The starting design was a 67-residue helical minibinder that lay with its second and third helices against the target, a virion structural protein. The structures and the effects on binding described here are a prediction model's presumably sensible estimates, and none was measured.

Target: MATGTLATVARKFHHDLVHYVSTPVAYTTLTGTIGTVPAGALVVDAGFVVTTPFAGVTPQTIDMGTAADPDGFATALVITAAGLKAADELATSDDLYIATDTTLTYTLSAGATVSAGAGYAFVAYIIANRGA

Starting binder: SHLYVSEAEFQRAMREIERLADPGDEEAQMYMMWFRRLWKAMPGNPERRRRLFDVMMEMIEMLRRQQ

Modelled complex:
Amino acid sequence: MATGTLATVARKFHHDLVHYVSTPVAYTTLTGTIGTVPAGALVVDAGFVVTTPFAGVTPQTIDMGTAADPDGFATALVITAAGLKAADELATSDDLYIATDTTLTYTLSAGATVSAGAGYAFVAYIIANRGA
Amino acid sequence: SHLYVSEAEFQRAMREIERLADPGDEEAQMYMMWFRRLWKAMPGNPERRRRLFDVMMEMIEMLRRQQ
């Protein structure tokens, strides 16, 4: 099978329907912006990839959401081990539908001595073409 | 009211995607998983379910053109 045909089909689905926002996260910055998602979007996935385990005196976690609901996409994901930490609770979030252009945020747990940690927060969303 | 997408309409769209997709199409399976989760997460939200349905119909149109 030549590769060109599959690439054409994949571009139609991937470019038109699913999109990602992401940001690097380090233990030195407790809150930040993941990215901006347009009005009409539906969030389909969220998670955090730990590249350097976060270390502190209490279990280190990350919340992901919006300013109005800072843990609406991910609540207290434990980030003390390397690897992908998926937001398994998206199915219960009222924030899955983005009604207006919205900036997504993260918040690391606070109040503990934190001495290490790095990774990337990401959110995936789908959106119909404008005719819908 | 006229924006309402019924459970039957949703299920018909899901069956059409399954019918049109090639066996083993991992991307189509991923979208179907997302559609089911979103549908279940938004009960009683007709505007949100209509937005989801619009994406499903776009996918169906793309798949039909590939037949």
């Amino acid at each position: 099978m030549a590769t060109g045909t599959l690439a054409t089909v994949a571009r139609k689905f991937h470019h038109d329907l699913v999109h990602y926002v992401s940001t690097p996260v380090a233990y030195t910055t407790l809150t930040g912006t993941i990215g901006t998602v347009p009005a009409g979007a539906l969030v389909v996935d969220a998670g955090f990839v730990v590249t350097t385990p976060f270390a502190g005196v209490t279990p280190q976690t990350i919340d992901m959401g919006t300013a109005a609901d800072p843990d609406g996409f991910a609540t207290a994901l434990v980030i003390t081990a390397a690897g992908l930490k998926a937001a398994d609770e998206l199915a219960t979030s009222d924030d899955l539908y983005i009604a207006t252009d919205t900036t997504l945020t993260y918040t690391l747990s606070a109040g503990a001595t934190v001495s290490a940690g790095a990774g990337y927060a990401f959110v995936a969303y789908i959106i119909a073409n404008r005719g819908a | 009211s006229h924006l309402y997408v019924s459970e039957a309409e949703f299920q018909r769209a899901m069956r059409e995607i399954e019918r049109l997709a090639d066996p083993g199409d991992e991307e189509a399976q991923m979208y179907m998983m997302w559609f089911r989760r979103l549908w279940k997460a938004m009960p009683g939200n007709p505007e949100r379910r209509r937005r989801l349905f619009d994406v499903m119909m776009e996918m169906i149109e793309m798949l039909r053109r590939q037949q």

In the middle of the interface, binder Trp34, Phe35, Leu38 and Val55 covered a hydrophobic patch that included target Val18, Leu42, Val44 and Ile126. At one end, binder Glu27, Tyr31, Met59, Met62 and Leu63 met the target loop running from Phe13 to Leu17. At the other, binder Arg48 and Arg51 rested against target Tyr97.

The first mutant, F35E, was predicted to impair binding severely. Binder Phe35 had leaned on target Ile126, and with glutamate there the binder could not be placed reliably. Burying a carboxylate against a hydrocarbon side chain is costly, which probably explains the loss.

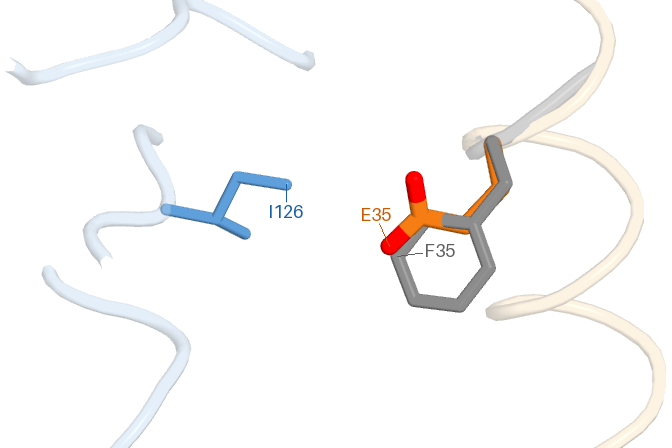
F35E near target Ile126, overlaid on the earlier pose, with the old side chain gray, the new one orange and target residues blue. Throughout, dashed lines are the polar contacts of just the one model drawn; only those that persist from model to model count as bonds in the text.

With N45L, predicted affinity was far lower. Binder Asn45 sat in the loop before helix 3 and had no lasting contact with the target, yet the mutant had no well-defined pose. Contacts do not explain this, though asparagine often stabilizes turns and helix starts in ways leucine cannot.

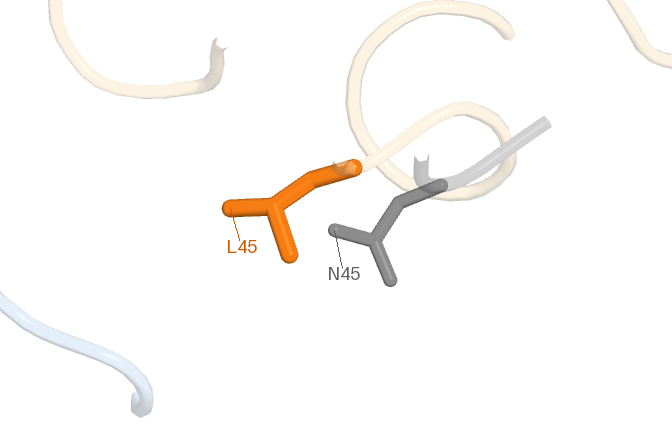
N45L, with no target residue near enough to be drawn.

Combining A41L, D54M, E58L and R65Y was also predicted to impair binding greatly. Binder Glu58 had touched target Ala128 and hydrogen-bonded to the backbone of Asn129, while binder Ala41 and Asp54 only grazed the target and Arg65 had no regular partner. Leucine cannot make that hydrogen bond, but the mutant's placement was uncertain and no single mutation can be blamed.

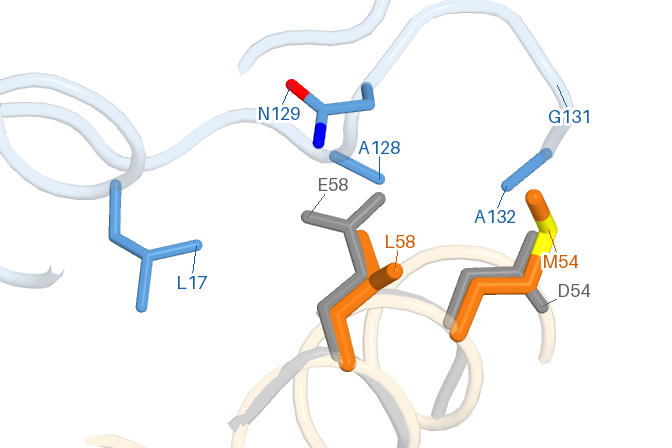
E58L and D54M overlaid on the earlier pose, near target Leu17, Ala128 and Asn129.

M62L, in helix 3, was predicted to improve binding, and this mutant became the best design so far. Methionine had reached target Phe13, Asp16 and Leu17, whereas leucine touched only Leu17. Elsewhere, binder Ala28 now met target Phe13 and binder Arg37 met target Leu90, so the shorter side chain may have let helix 2 settle more snugly.

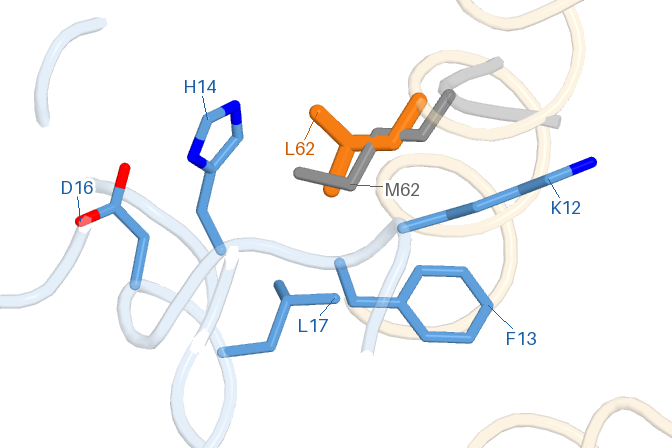
M62L beside target Phe13, Asp16 and Leu17.

Adding R48G gave a much higher predicted affinity, and it was carried forward with M62L. The arginine, early in helix 3, had lain against target Tyr97, which glycine hardly reached. Binder Glu47 took up contact with that ring, Arg51 reached target Gly40, and Glu27 gained a hydrogen bond to the backbone of target His14. Removing the long side chain perhaps allowed a better overall fit, despite losses that included a salt bridge from binder Asp22 to target Lys12.

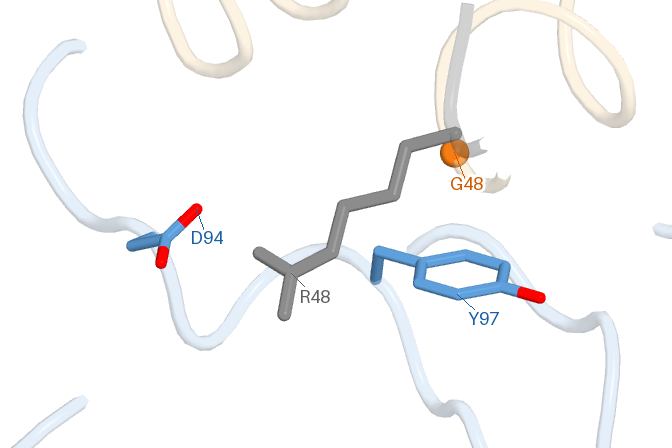
R48G with target Asp94 and Tyr97.

On that double mutant, L38V, L52F, L62E and Q66F together lowered predicted affinity sharply, leaving no dependable pose. Binder Leu38 and Leu52 had both touched target Leu42, Leu62 had sat against target Phe13 and Leu17, and Gln66 had been marginal. Reshaping the central packing or putting a charge beside nonpolar residues could each have contributed.

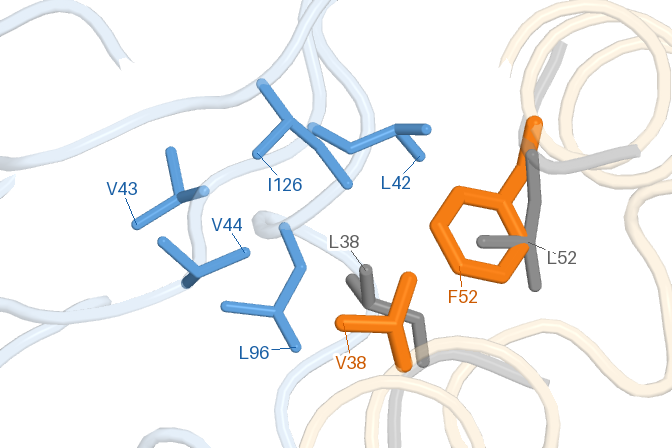
L38V and L52F overlaid on the earlier pose, near target Leu42, Leu96 and Ile126.

A28V, A41V, E47A and L62Q left predicted affinity about the same and were not kept. Binder Val28 reached target Phe13, Val41 met target Ala91 and Leu96, and Gln62 hydrogen-bonded to the backbone of target Phe13 while giving up Leu17. Binder Ala47 still touched target Tyr97 but lacked glutamate's hydrogen bond to it. The gains and losses may have cancelled.

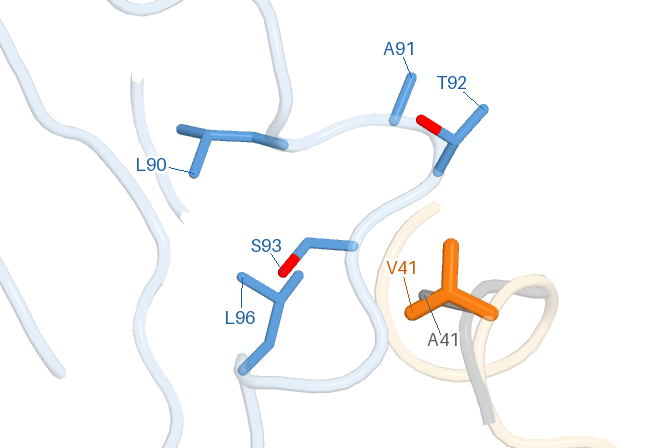
A41V beside target Ala91, Ser93 and Leu96.

R37A was predicted to impair binding heavily. This helix 2 arginine had only brushed target Val44 and Leu90, but without it the binder shifted. Binder Glu27 lost target Phe13 and its bond to the His14 backbone, and binder Tyr31 left target Leu17 and met Ala10. The arginine may have helped set the binder's orientation, although its own contacts gave little sign of that.

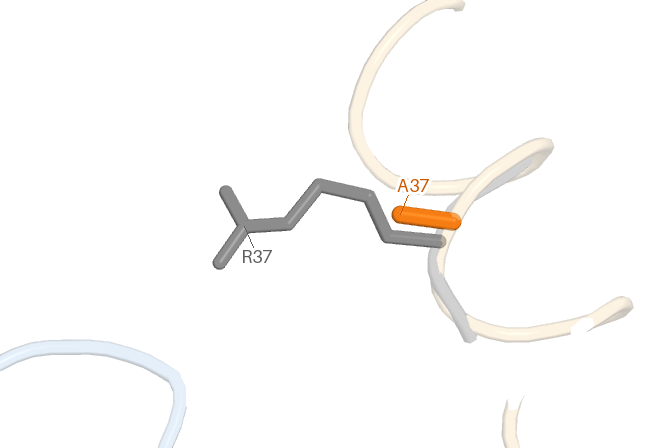
R37A, with the old binder overlaid on the new pose and no target residue close enough to draw.

Predicted affinity was far lower for V55L as well. Leucine kept valine's contacts with target Ile126, Ile127 and Ala128 and added Leu17, so lost contacts were not the cause. Its different branching and longer reach may have fitted poorly between helix 3 and the target.

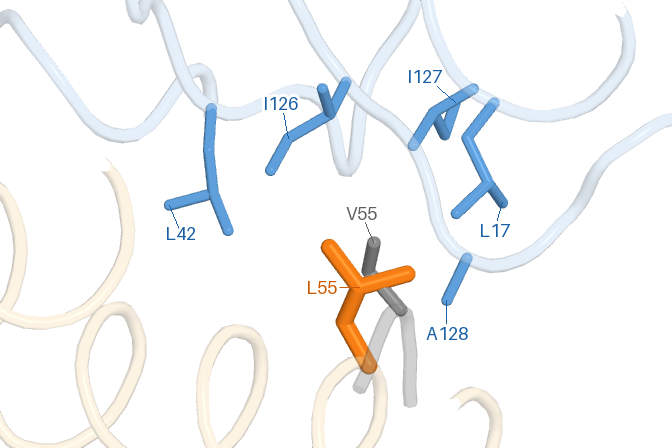
V55L among target Leu17, Ile126, Ile127 and Ala128.

L38K brought a large drop in predicted affinity, and the binder found no convincing position. Binder Leu38 had nestled against target Leu42 and Leu96, where a lysine would probably have to shed water without gaining a countercharge.

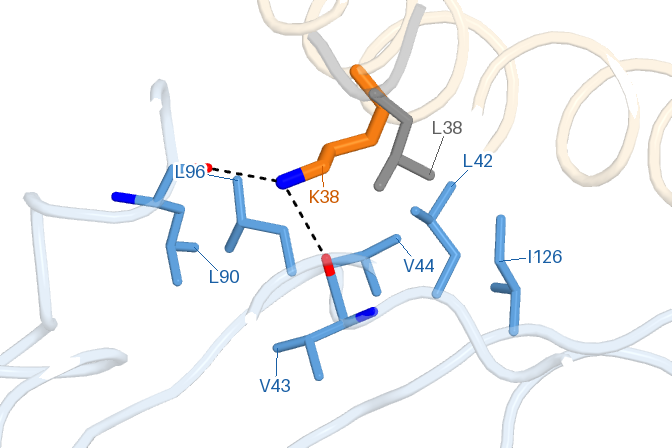
L38K facing target Leu42, Val44, Leu96 and Ile126.

The set E27T, W34M, R51M and L62Y was predicted to impair binding badly, again without a trustworthy pose. Binder Trp34 had spanned target Val18, Val44 and Ile126, a surface methionine would probably cover less well. However, the mutant also replaced binder Glu27 at target His14, Arg51 at target Tyr97 and Leu62 at target Phe13, so the cause remained open.

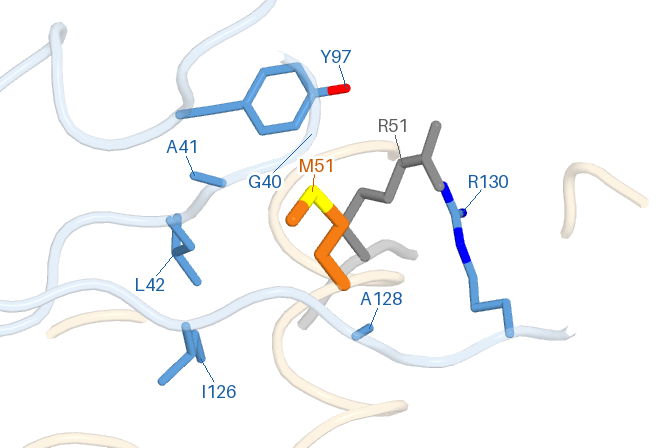
R51M near target Gly40, Leu42 and Tyr97.

For Y31F, F35Y, L38H and M59Q, predicted affinity was much lower. Without its hydroxyl, binder residue 31 lost its hydrogen bonds to target His14. Binder Tyr35 stayed on target Ile126, His38 bonded to the backbone of target Val43, and Gln59 touched target Phe13 and Leu17. These three all brought polar groups onto largely nonpolar surface, which plausibly added to the cost.

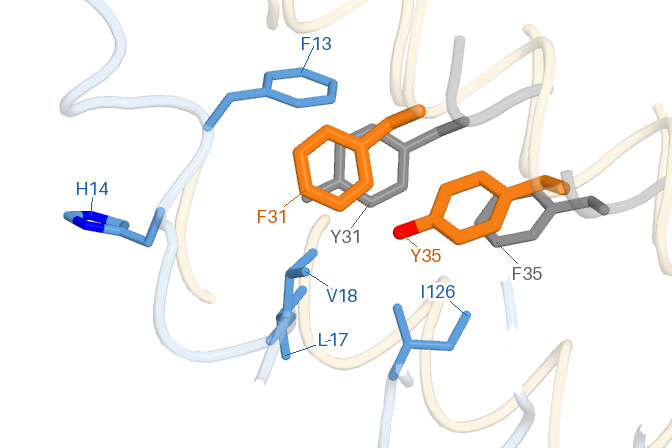
Y31F and F35Y with target Phe13, His14, Val18 and Ile126.

E26Y made essentially no difference to predicted binding and was set aside. Neither side chain at this helix 2 position engaged the target consistently. Elsewhere, binder Trp34 gained a hydrogen bond to the backbone of target Val44, while binder Glu27 lost its bond to the backbone of target His14.

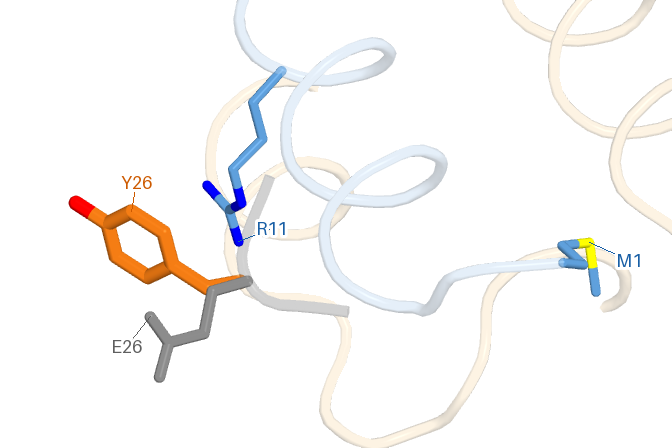
E26Y with target Met1 and Arg11.

Together, Y31Q, L38V, R51L and L63E were predicted to impair binding severely, and no clear pose emerged. Binder Tyr31 and Leu63 had both contacted target Phe13, Leu38 had covered target Leu42, and Arg51 had lain along target Tyr97. Hydrophobic packing was probably weakened in several places at once.

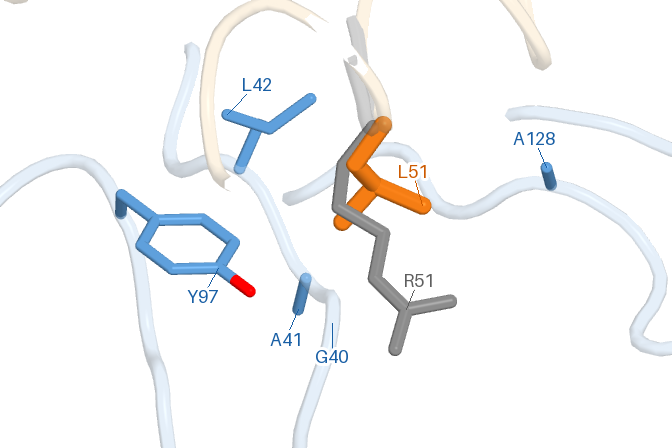
R51L overlaid on the earlier pose, near target Gly40, Leu42 and Tyr97.

With E27K, A41V, R51A and V55I, predicted affinity was higher, and all four joined the best design so far. Binder Lys27 hydrogen-bonded to the backbone of target Phe13 and His15, replacing glutamate's bonds to His14; lysine's amine suits exposed carbonyls. Binder Val41 met target Ala91, Ala51 retained target Tyr97, and Ile55 kept valine's partners. Binder Asp22 and Asp25 also gained contacts with the target's Ala10 to Phe13 stretch. No mutation was tested alone, so the credit belongs to the set.

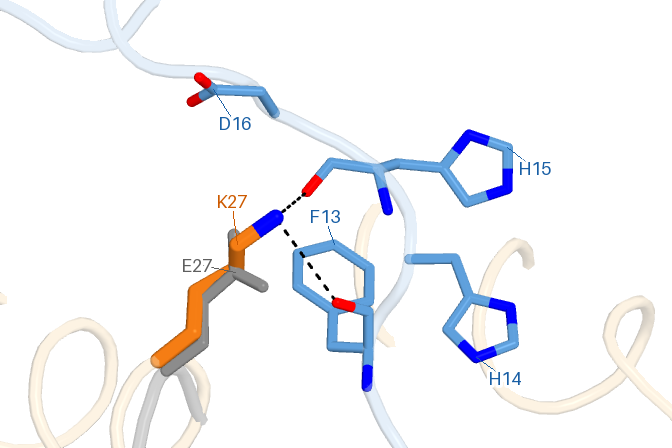
E27K beside target Phe13 to Asp16, with the old binder overlaid on the new pose.

From there, A51W was predicted to impair binding greatly. Alanine had fitted against target Tyr97, while the tryptophan mutant could not be positioned with confidence. The indole may have been too bulky for the gap.

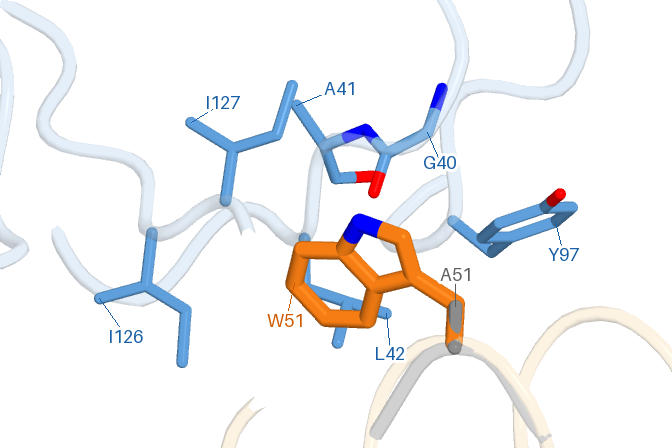
A51W overlaid on the earlier pose, near target Gly40, Leu42 and Tyr97.

A51F likewise gave a far lower predicted affinity. The ring touched target Gly40 and Tyr97, and binder Asp22 lost target Ala10. Since arginine had once reached the same partners, the trouble may have been the ring's rigid bulk more than its length.

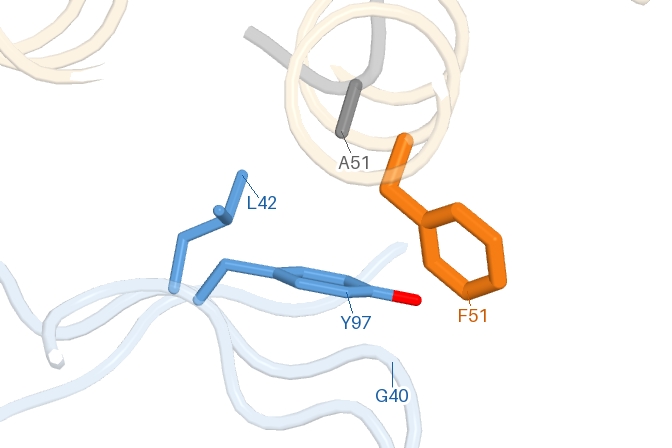
A51F with target Gly40, Leu42 and Tyr97.

Predicted binding was about unchanged by A21Q, which was not retained. Both side chains at this binder loop position only skimmed target Arg11, and binder Lys27 lost its packing against target Phe13 at no evident cost.

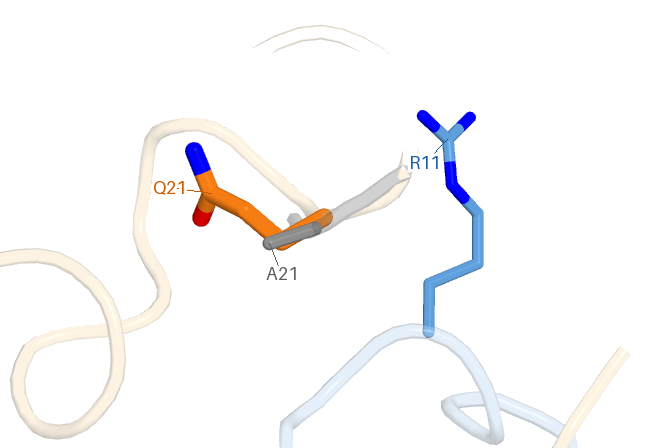
A21Q next to target Arg11.

The best design overall carried E27K, A41V, R48G, R51A, V55I and M62L. Its predicted affinity was far higher than that of the start, and its interface was modelled with confidence.

Final binder: SHLYVSEAEFQRAMREIERLADPGDEKAQMYMMWFRRLWKVMPGNPEGRRALFDIMMEMIELLRRQQ

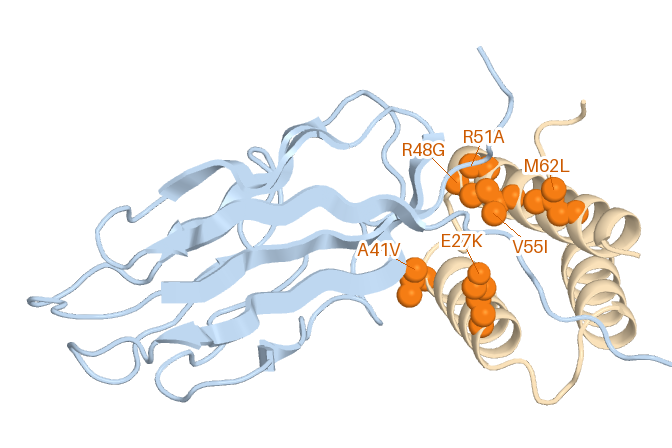
The final complex, with the target pale blue, the binder pale orange and side chains that differ from the start as orange spheres.

For this target, the predictions favor a nonpolar center, with binder Trp34, Phe35, Leu38 and Leu52 covering target Val18, Leu42, Val44, Leu96 and Ile126. Binder position 55 suited the β-branched valine or isoleucine. Along the target's Phe13 loop, they favor leucine over methionine at binder position 62, alongside hydrophobic Met59 and Leu63 and hydrogen-bonding residues such as Tyr31 and Lys27. Near target Tyr97, they favor glycine over arginine at binder position 48 and accept alanine at 51. The binder changes they argue against are a charge at 35 or 38, leucine at 55, an aromatic ring at 51, and casual replacement of Arg37 or Asn45, both of which mattered more than their sparse contacts suggested.